Antibody Fv mutants against a CheW-like domain-containing protein

An arginine on one strand of the target, a CheW-like domain-containing protein from Pseudomonadota, stands out in the binding site: it meets a tryptophan, a leucine and a glutamate of the antibody's heavy chain. The light chain covers a nearby hydrophobic patch and an aspartate-bearing loop. All structures and binding effects here are computed, and none has been tested experimentally.

Target sequence: MTETLETILAARQAPEEDIVDVDEPVVKLVIFSLGDRDFAFLGELVREVLPGNEPVYFVPGMPSAVEGVMNVRGDIESVIRLHTLLQLKDQDDKTRHSAILLAKGKKMHSGLRVDCLLDVVDIPESQIQPPPASLPEHLNPYVTGLLQFKQRAVALLDLDKVFAAWQGGQG

Starting design: VH: QVQLVQSGAEVKKPGASVKVSCKAFGYTFTSYNIHWVRQAPGQGLEWVGWIDPEDGETRYAQKFQGRVTMTRDTSISTAYMELSRLRSDDTAVYYCARLMDSEQLALDSWGQGTMVTVSS VL: DIQMTQSPSSVSASVGDRVTIACQASQYIWDYLNWYQQRPGKAPQLLIYAANKLHSGVPSRFSGSGSGTDFTLTINSLQPEDFATYYCQQSWSSRYTFGGGTKLEIK

Predicted starting complex, target first:
Amino acid sequence: MTETLETILAARQAPEEDIVDVDEPVVKLVIFSLGDRDFAFLGELVREVLPGNEPVYFVPGMPSAVEGVMNVRGDIESVIRLHTLLQLKDQDDKTRHSAILLAKGKKMHSGLRVDCLLDVVDIPESQIQPPPASLPEHLNPYVTGLLQFKQRAVALLDLDKVFAAWQGGQG
Amino acid sequence: QVQLVQSGAEVKKPGASVKVSCKAFGYTFTSYNIHWVRQAPGQGLEWVGWIDPEDGETRYAQKFQGRVTMTRDTSISTAYMELSRLRSDDTAVYYCARLMDSEQLALDSWGQGTMVTVSS
Amino acid sequence: DIQMTQSPSSVSASVGDRVTIACQASQYIWDYLNWYQQRPGKAPQLLIYAANKLHSGVPSRFSGSGSGTDFTLTINSLQPEDFATYYCQQSWSSRYTFGGGTKLEIK
Repeated sequence: MTETLETILAARQAPEEDIVDVDEPVVKLVIFSLGDRDFAFLGELVREVLPGNEPVYFVPGMPSAVEGVMNVRGDIESVIRLHTLLQLKDQDDKTRHSAILLAKGKKMHSGLRVDCLLDVVDIPESQIQPPPASLPEHLNPYVTGLLQFKQRAVALLDLDKVFAAWQGGQG
Repeated sequence: QVQLVQSGAEVKKPGASVKVSCKAFGYTFTSYNIHWVRQAPGQGLEWVGWIDPEDGETRYAQKFQGRVTMTRDTSISTAYMELSRLRSDDTAVYYCARLMDSEQLALDSWGQGTMVTVSS
Repeated sequence: DIQMTQSPSSVSASVGDRVTIACQASQYIWDYLNWYQQRPGKAPQLLIYAANKLHSGVPSRFSGSGSGTDFTLTINSLQPEDFATYYCQQSWSSRYTFGGGTKLEIK
């Protein structure tokens, strides 16, 4: 059985950069959906992922983005609808894959309701592209990276900027 | 050499179902999503959905939700699209297409198309 | 769904002309915008991906530009084989959408 010389030469004629990908740095991402768009947070900022059917108790008088509060092992945590915080269209999605991300930023922590948890996965840092530098910050102030995951576009969000935009909209 | 070969033309009556096949050659079938796109006579392209052949996950355009089912058989490198409760405005050429290398999110290889005619 | 609006819906031009086709997305899609060419009776073919990158084998007279919501396909020095319909398509959403198409007639 003889492999063709053209196949062997074609493989040799397409050399990559002189980089050898041994032990490439990775970052853990929590990847989730809001409607038909996919987003991520750095996994180090998500303390816990809770099932979407965990009890959340409504508190009258809170802003519309606040779903309520929940008891997590004796601690009271707020739960914020992330799609509302990001000003996305509401999806009437009653999937069993809804989740609450217990997220902790530098100045704030909260549960964040998402429509579907897709994966918690290590991604090589080289696969995360910066957003284009020419984009005005006010259009997407909290996106810090772009990547593809399972052939879908994913926007990496800066949790602290998301929280800051929420607090700024309050004021 | 990536190639997608689709099943032949179909004529159906309203209310019936149709199942179109798309056989892949020249690449690792399970590594790339297969998209389905249709085109009614004289009209533009309309995205129907995709399937991930590795695990069978699908996503459909909202207008087809509940009427379309996409499946695959990895042992023969073949994707399928089934459309049910056919009506006359489902008459179209149905294309399968492969998503380009995962970093580029574009449809670079297309099947030849399958004409589906729905007439009473 | 992200609506993709192409203009014009058709255009007549002569060989050697410069033609510009516009595509507008209803939502911000970064540079996740592709262009396809479809000749009569044929399957579509990828022309440009990521807003401005030419697919392998595509002549350099084709170029794409834009980001965010407003995108343009330009054909410099139109050739007879460029008689076709052109579609933009977004891949930012997990549900893809196409523009309505622009038919280019060479007269």

Numbering is sequential along each chain and follows no antibody scheme. Binder positions are marked heavy or light, and other numbered residues are the target's. Each mutant is compared with the working design, the best so far.

1. Light Trp30 to Phe changes a CDR-L1 residue that lies against the target's Pro131, Pro132, Leu135, Asn140, Val143 and Leu146. The mutation pushes predicted binding upward and enters the working design. Phenylalanine keeps only Pro132, Leu135 and Leu146, so its smaller, wholly nonpolar ring probably gains through a better fit to the hydrophobic patch.

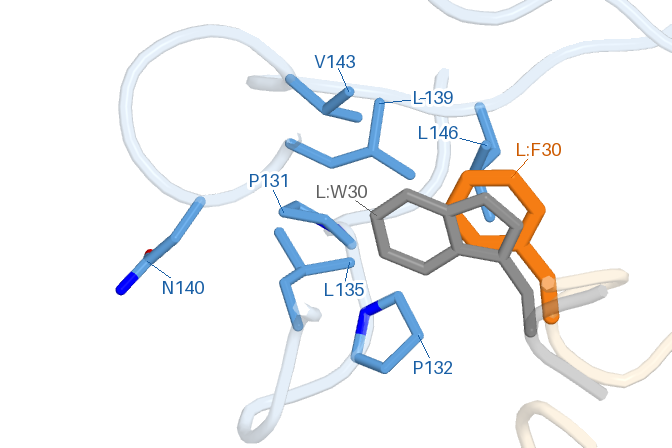
Light Trp30 to Phe, with the old side chain gray, the new one orange and target residues, including Pro132, Leu135 and Leu146, blue. Throughout, dashed lines are the polar contacts of just the one model drawn; the text goes by what most predictions agree on, which may be fewer bonds.

2. Light Phe30 to Arg replaces the ring resting on Pro132, Leu135 and Leu146. With this mutation, predicted binding weakens sharply, and phenylalanine stays. No reliable pose emerges, plausibly because a nonpolar patch cannot compensate a charged group for the water it loses.

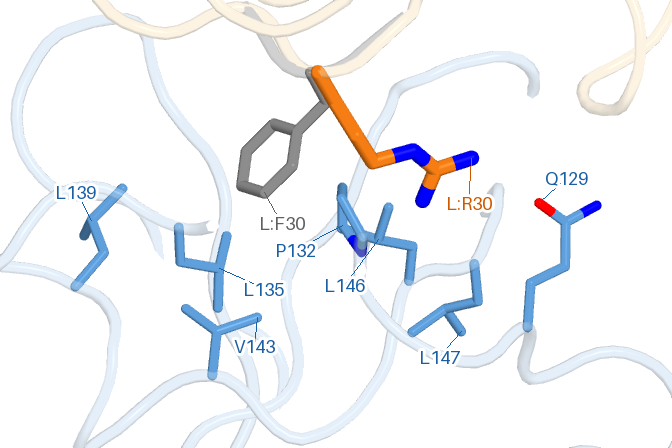
Light Phe30 to Arg, overlaid on the working design's pose near Pro132, Leu135 and Leu146.

3. Heavy Leu105 to Phe alters a CDR-H3 residue nestled among Gln148, Gln151, Arg152 and Ala153. In the model it appears to impair binding severely, and it is dropped. The binder cannot be placed with confidence, which suggests that this space does not accommodate a larger, rigid ring.

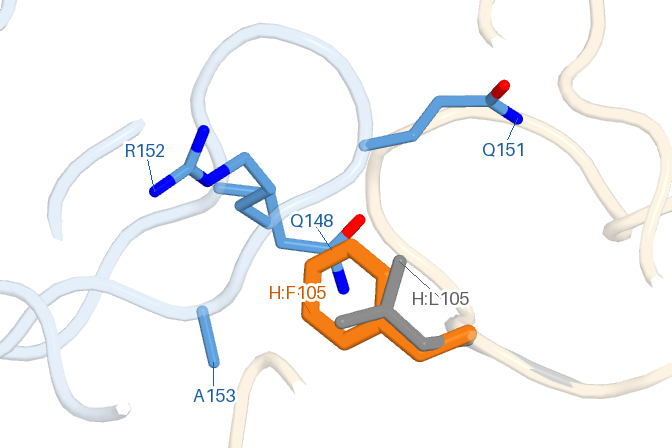
Heavy Leu105 to Phe, overlaid on the working design's pose beside Gln148, Gln151, Arg152 and Ala153.

4. Heavy Tyr32 to Asn, in CDR-H1, comes with heavy Asp101 to Pro, in CDR-H3. The tyrosine grazes Gln151, and the aspartate has no steady target contact. In this mutant the binder's predicted hold is stronger, and both mutations are kept. Asparagine still only grazes Gln151, while proline packs against it. A backbone hydrogen bond to Gln151 now comes from heavy Ser31 instead of heavy Met100, and light Phe30 reaches Val143. Proline may stiffen the loop usefully, but neither mutation can be credited alone.

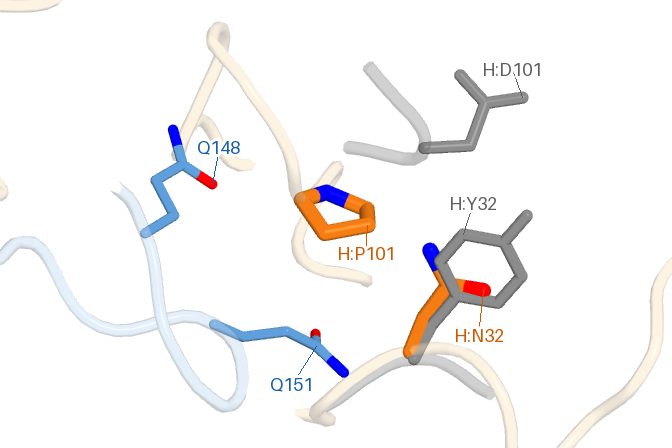
Heavy Asp101 to Pro and heavy Tyr32 to Asn near Gln148 and Gln151, with the previous binder overlaid on the new pose.

5. Light Phe30 to Trp restores the starting residue where phenylalanine touches Pro132, Leu135, Val143 and Leu146. The computed verdict is detrimental, so phenylalanine remains. Tryptophan keeps these partners and adds Pro131, again suggesting that fit matters more here than breadth of contact.

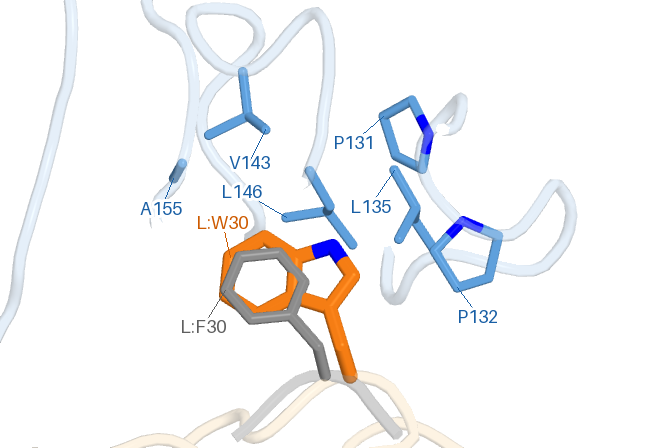
Light Phe30 to Trp among Pro131, Pro132, Leu135, Val143 and Leu146.

6. Light Ser94 to Leu changes a CDR-L3 residue that hydrogen bonds to the backbone of Asp36 through both its own backbone and its hydroxyl. The prediction amounts to a large setback, and serine stays. Leucine keeps the bond between backbones and contacts Asp36 and Arg152, while heavy Arg59 gains a salt bridge to Asp36. These additions apparently cannot offset the lost hydroxyl bond or the extra bulk.

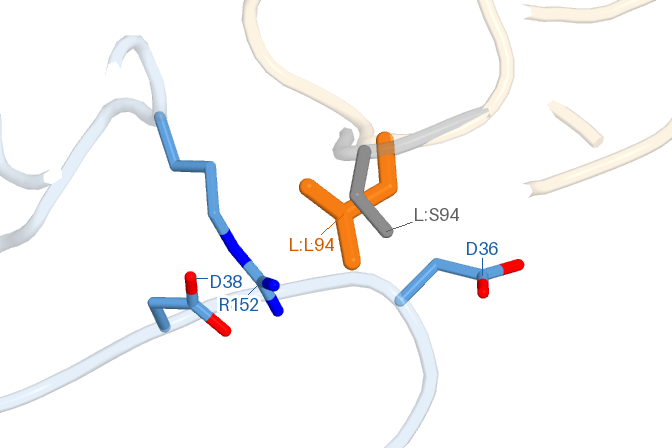
Light Ser94 to Leu beside Asp36, Asp38 and Arg152.

7. Heavy Leu99 to Val shortens a CDR-H3 side chain that rests on Gln151. Predicted binding basically goes nowhere, and the mutation is not adopted. Valine hardly reaches Gln151, but heavy Pro101 gains a backbone hydrogen bond to Gln148 and light Trp92 meets Leu146, so losses and gains may cancel.

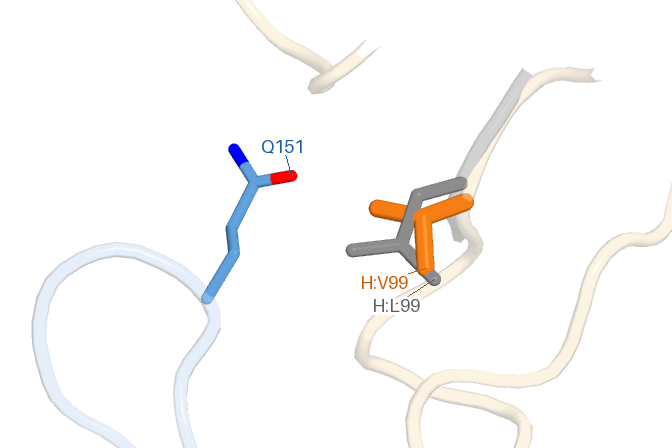
Heavy Leu99 to Val beside Gln151.

8. Heavy Leu105 to Val is paired with light Ser94 to His. The leucine contacts Gln148 and Gln151 through Ala153, and the serine bonds to the Asp36 backbone. With these mutations, modeled binding weakens greatly, and neither is kept. The pose is uncertain. Valine may underfill its space and histidine may crowd the loop, but their effects cannot be separated.

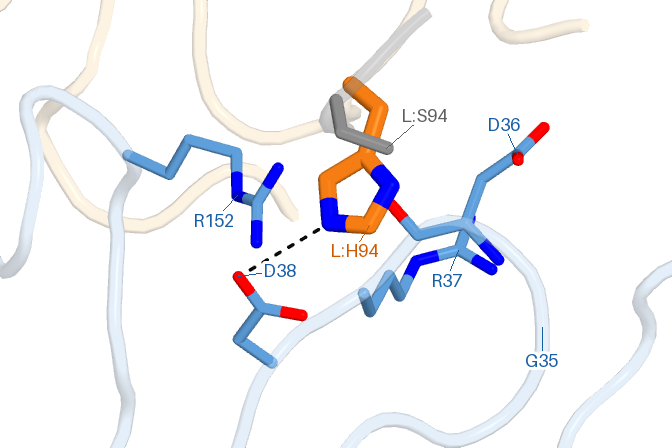
Light Ser94 to His near Asp36, Arg37 and Arg152.

9. Heavy Leu99 to Ser accompanies light Trp92 to Ile. The leucine touches Gln151, and the CDR-L3 tryptophan spans Arg37, Ala153, Val154 and Ala155. The pair appears to impair binding in the model and is set aside. Serine scarcely meets Gln151 and isoleucine retains only Arg37, although new backbone hydrogen bonds link heavy Pro101 to Gln148 and light Tyr28 to Arg37. Lost cover over the strand is a plausible cause, but either mutation could be responsible.

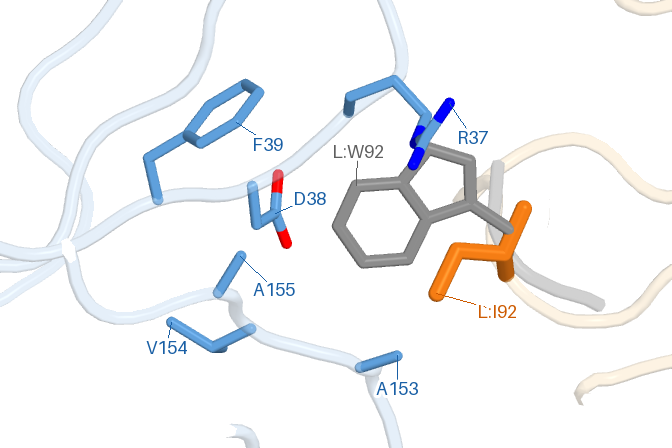
Light Trp92 to Ile with Arg37, Ala153, Val154 and Ala155.

10. Light Ser91 to Thr adds a methyl group to a CDR-L3 residue in marginal contact with Ala153. In this mutant the expected hold on the target is about unchanged, and serine is retained. Threonine is just as peripheral, which probably explains the tolerance.

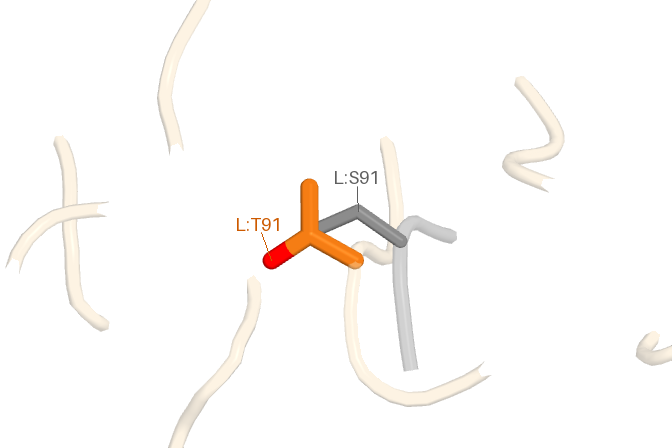
Light Ser91 to Thr, with no target residue close enough to be drawn.

11. Heavy Trp50 to Asp replaces the CDR-H2 ring that lies against Arg152. The computed verdict is strongly detrimental, and tryptophan stays. Aspartate only brushes Arg152 and forms no salt bridge with it. Light Arg95 loses its salt bridge to Asp36, while light Ser93 gains a hydrogen bond there, heavy Arg59 presses against Arg152, and light Trp92 reaches Leu146. A broad aromatic face seems to suit the target arginine better than an opposite charge on a short side chain.

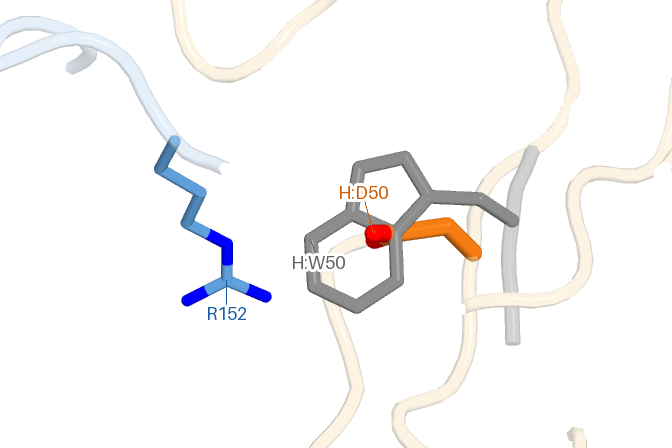
Heavy Trp50 to Asp beside Arg152.

12. Heavy Glu103 to Leu removes a charge from a CDR-H3 position that skims Gln148. In sum, the prediction is an improvement, and the mutation joins the working design. Leucine makes no steady target contact, but heavy Pro101 gains a backbone hydrogen bond to Gln148. That bond also appears in mutants 7 and 9 without a net benefit, so contacts alone do not explain the result.

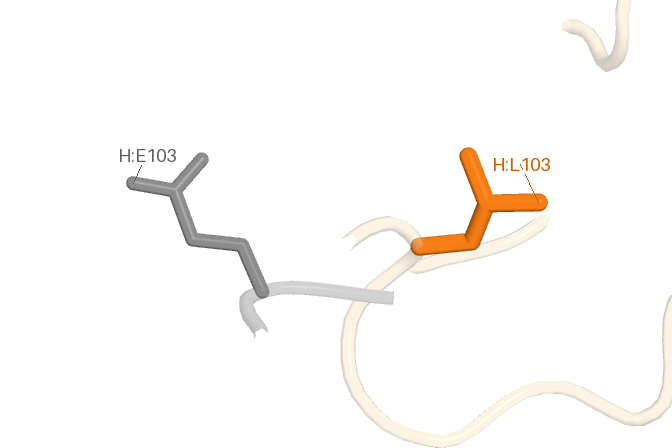
Heavy Glu103 to Leu, with the previous binder overlaid on the new pose and no target residue close enough to be drawn.

13. Light Tyr32 to Asp changes a CDR-L1 residue that covers Ala153. The mutation pushes predicted binding steeply downward and is discarded. The model finds no dependable pose, perhaps because a short, charged side chain cannot replace a ring over this nonpolar spot.

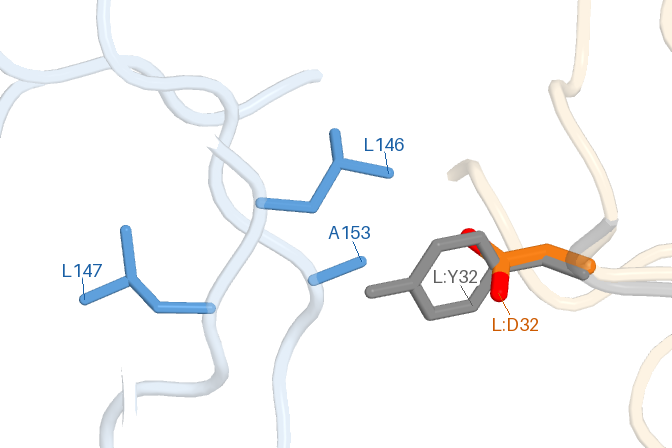
Light Tyr32 to Asp, overlaid on the working design's pose near Leu146, Leu147 and Ala153.

14. Heavy Gln104 to His alters a CDR-H3 residue in faint contact with Gln148. With this mutation, predicted binding holds roughly steady, and glutamine stays. Histidine's contact is equally faint, suggesting that neither side chain contributes much.

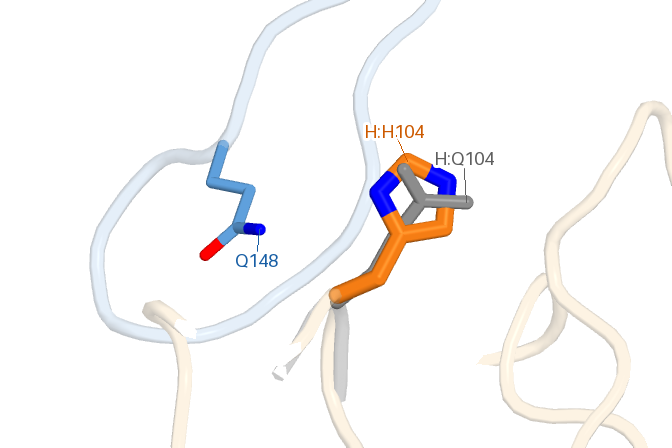
Heavy Gln104 to His beside Gln148.

15. Light Phe30 to Met puts a flexible chain in place of the ring on Pro132, Leu135, Val143 and Leu146. It appears to impair modeled binding severely and is not kept. No trustworthy pose is available, but the outcome suggests that the patch needs a ring's flat shape as well as hydrophobicity.

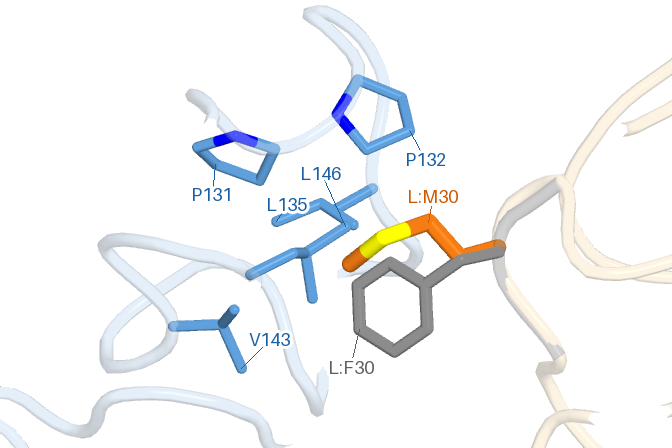
Light Phe30 to Met, overlaid on the working design's pose near Pro132, Leu135, Val143 and Leu146.

16. Heavy Leu105 to Trp is combined with light Ser94 to His, changing the leucine among Gln148, Gln151, Arg152 and Ala153 and the serine bonded to Asp36. In this mutant the predicted hold is far weaker, and the working design stands. The binder's placement is unresolved. Larger residues fare badly at each position in mutants 3 and 6, so crowding at either is plausible.

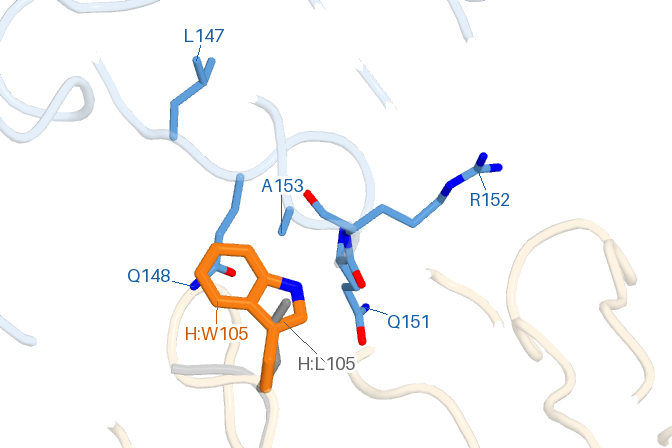
Heavy Leu105 to Trp, overlaid on the working design's pose beside Gln148, Gln151, Arg152 and Ala153.

17. Heavy Leu99 to Val is tried again, now with heavy Leu103 present and heavy Leu99 only grazing Gln151. The computed verdict is detrimental, and leucine is retained. Valine grazes Gln151 too, so the contacts offer no explanation. The contrast with mutant 7 suggests that the effect depends on the rest of CDR-H3.

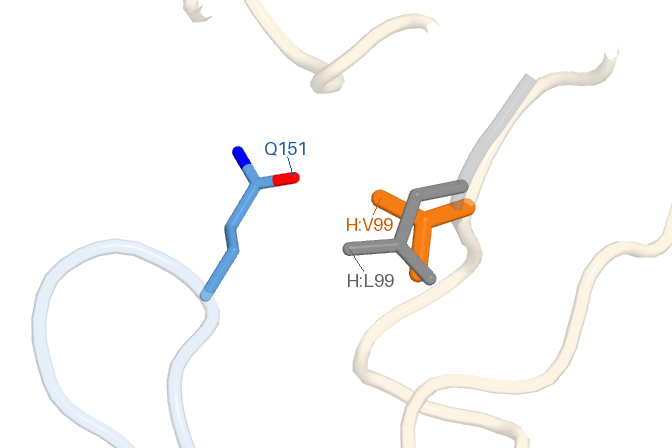
Heavy Leu99 to Val near Gln151.

The best design overall is mutant 12, which carries light Trp30 to Phe, heavy Tyr32 to Asn, heavy Asp101 to Pro and heavy Glu103 to Leu. It is predicted to bind far better than the starting design, and its interface is modeled with confidence.

Final design: VH: QVQLVQSGAEVKKPGASVKVSCKAFGYTFTSNNIHWVRQAPGQGLEWVGWIDPEDGETRYAQKFQGRVTMTRDTSISTAYMELSRLRSDDTAVYYCARLMPSLQLALDSWGQGTMVTVSS VL: DIQMTQSPSSVSASVGDRVTIACQASQYIFDYLNWYQQRPGKAPQLLIYAANKLHSGVPSRFSGSGSGTDFTLTINSLQPEDFATYYCQQSWSSRYTFGGGTKLEIK

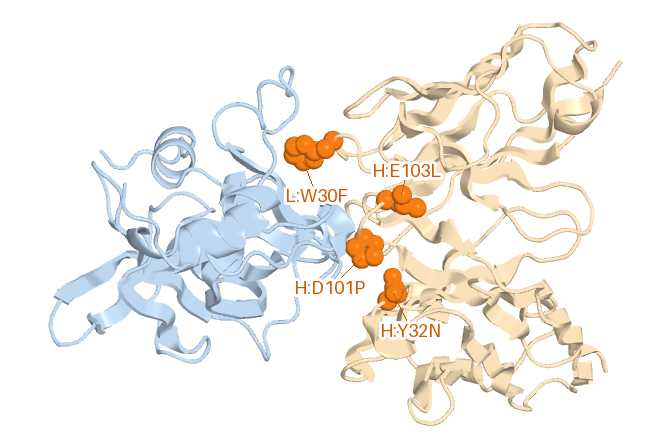
The final complex, with the target pale blue, the binder pale orange and side chains that differ from the start as orange spheres.

On the light chain, the predictions favor aromatic cover for the target's nonpolar surface. Light position 30 prefers phenylalanine against Pro132, Leu135, Val143 and Leu146, with tryptophan poorer and methionine or arginine much poorer. Light Tyr32 is favored over Ala153, as is light Trp92 along the same strand, though the latter is tested only in a pair. At the Asp36 backbone, the preference is for the small, hydrogen-bonding light Ser94.

On the heavy chain, the predictions favor heavy Trp50 against Arg152, which also forms a salt bridge with the unvaried heavy Glu57, and the medium-sized heavy Leu105 beside Gln148 and Ala153. They also favor heavy Asn32 and heavy Pro101 together near Gln151, and leucine at heavy positions 99 and 103. The peripheral light position 91 and heavy position 104 tolerate the modest changes tried. The main things to avoid are charge on the hydrophobic patch, aspartate in place of the contacting rings, and added bulk at heavy position 105 or light position 94.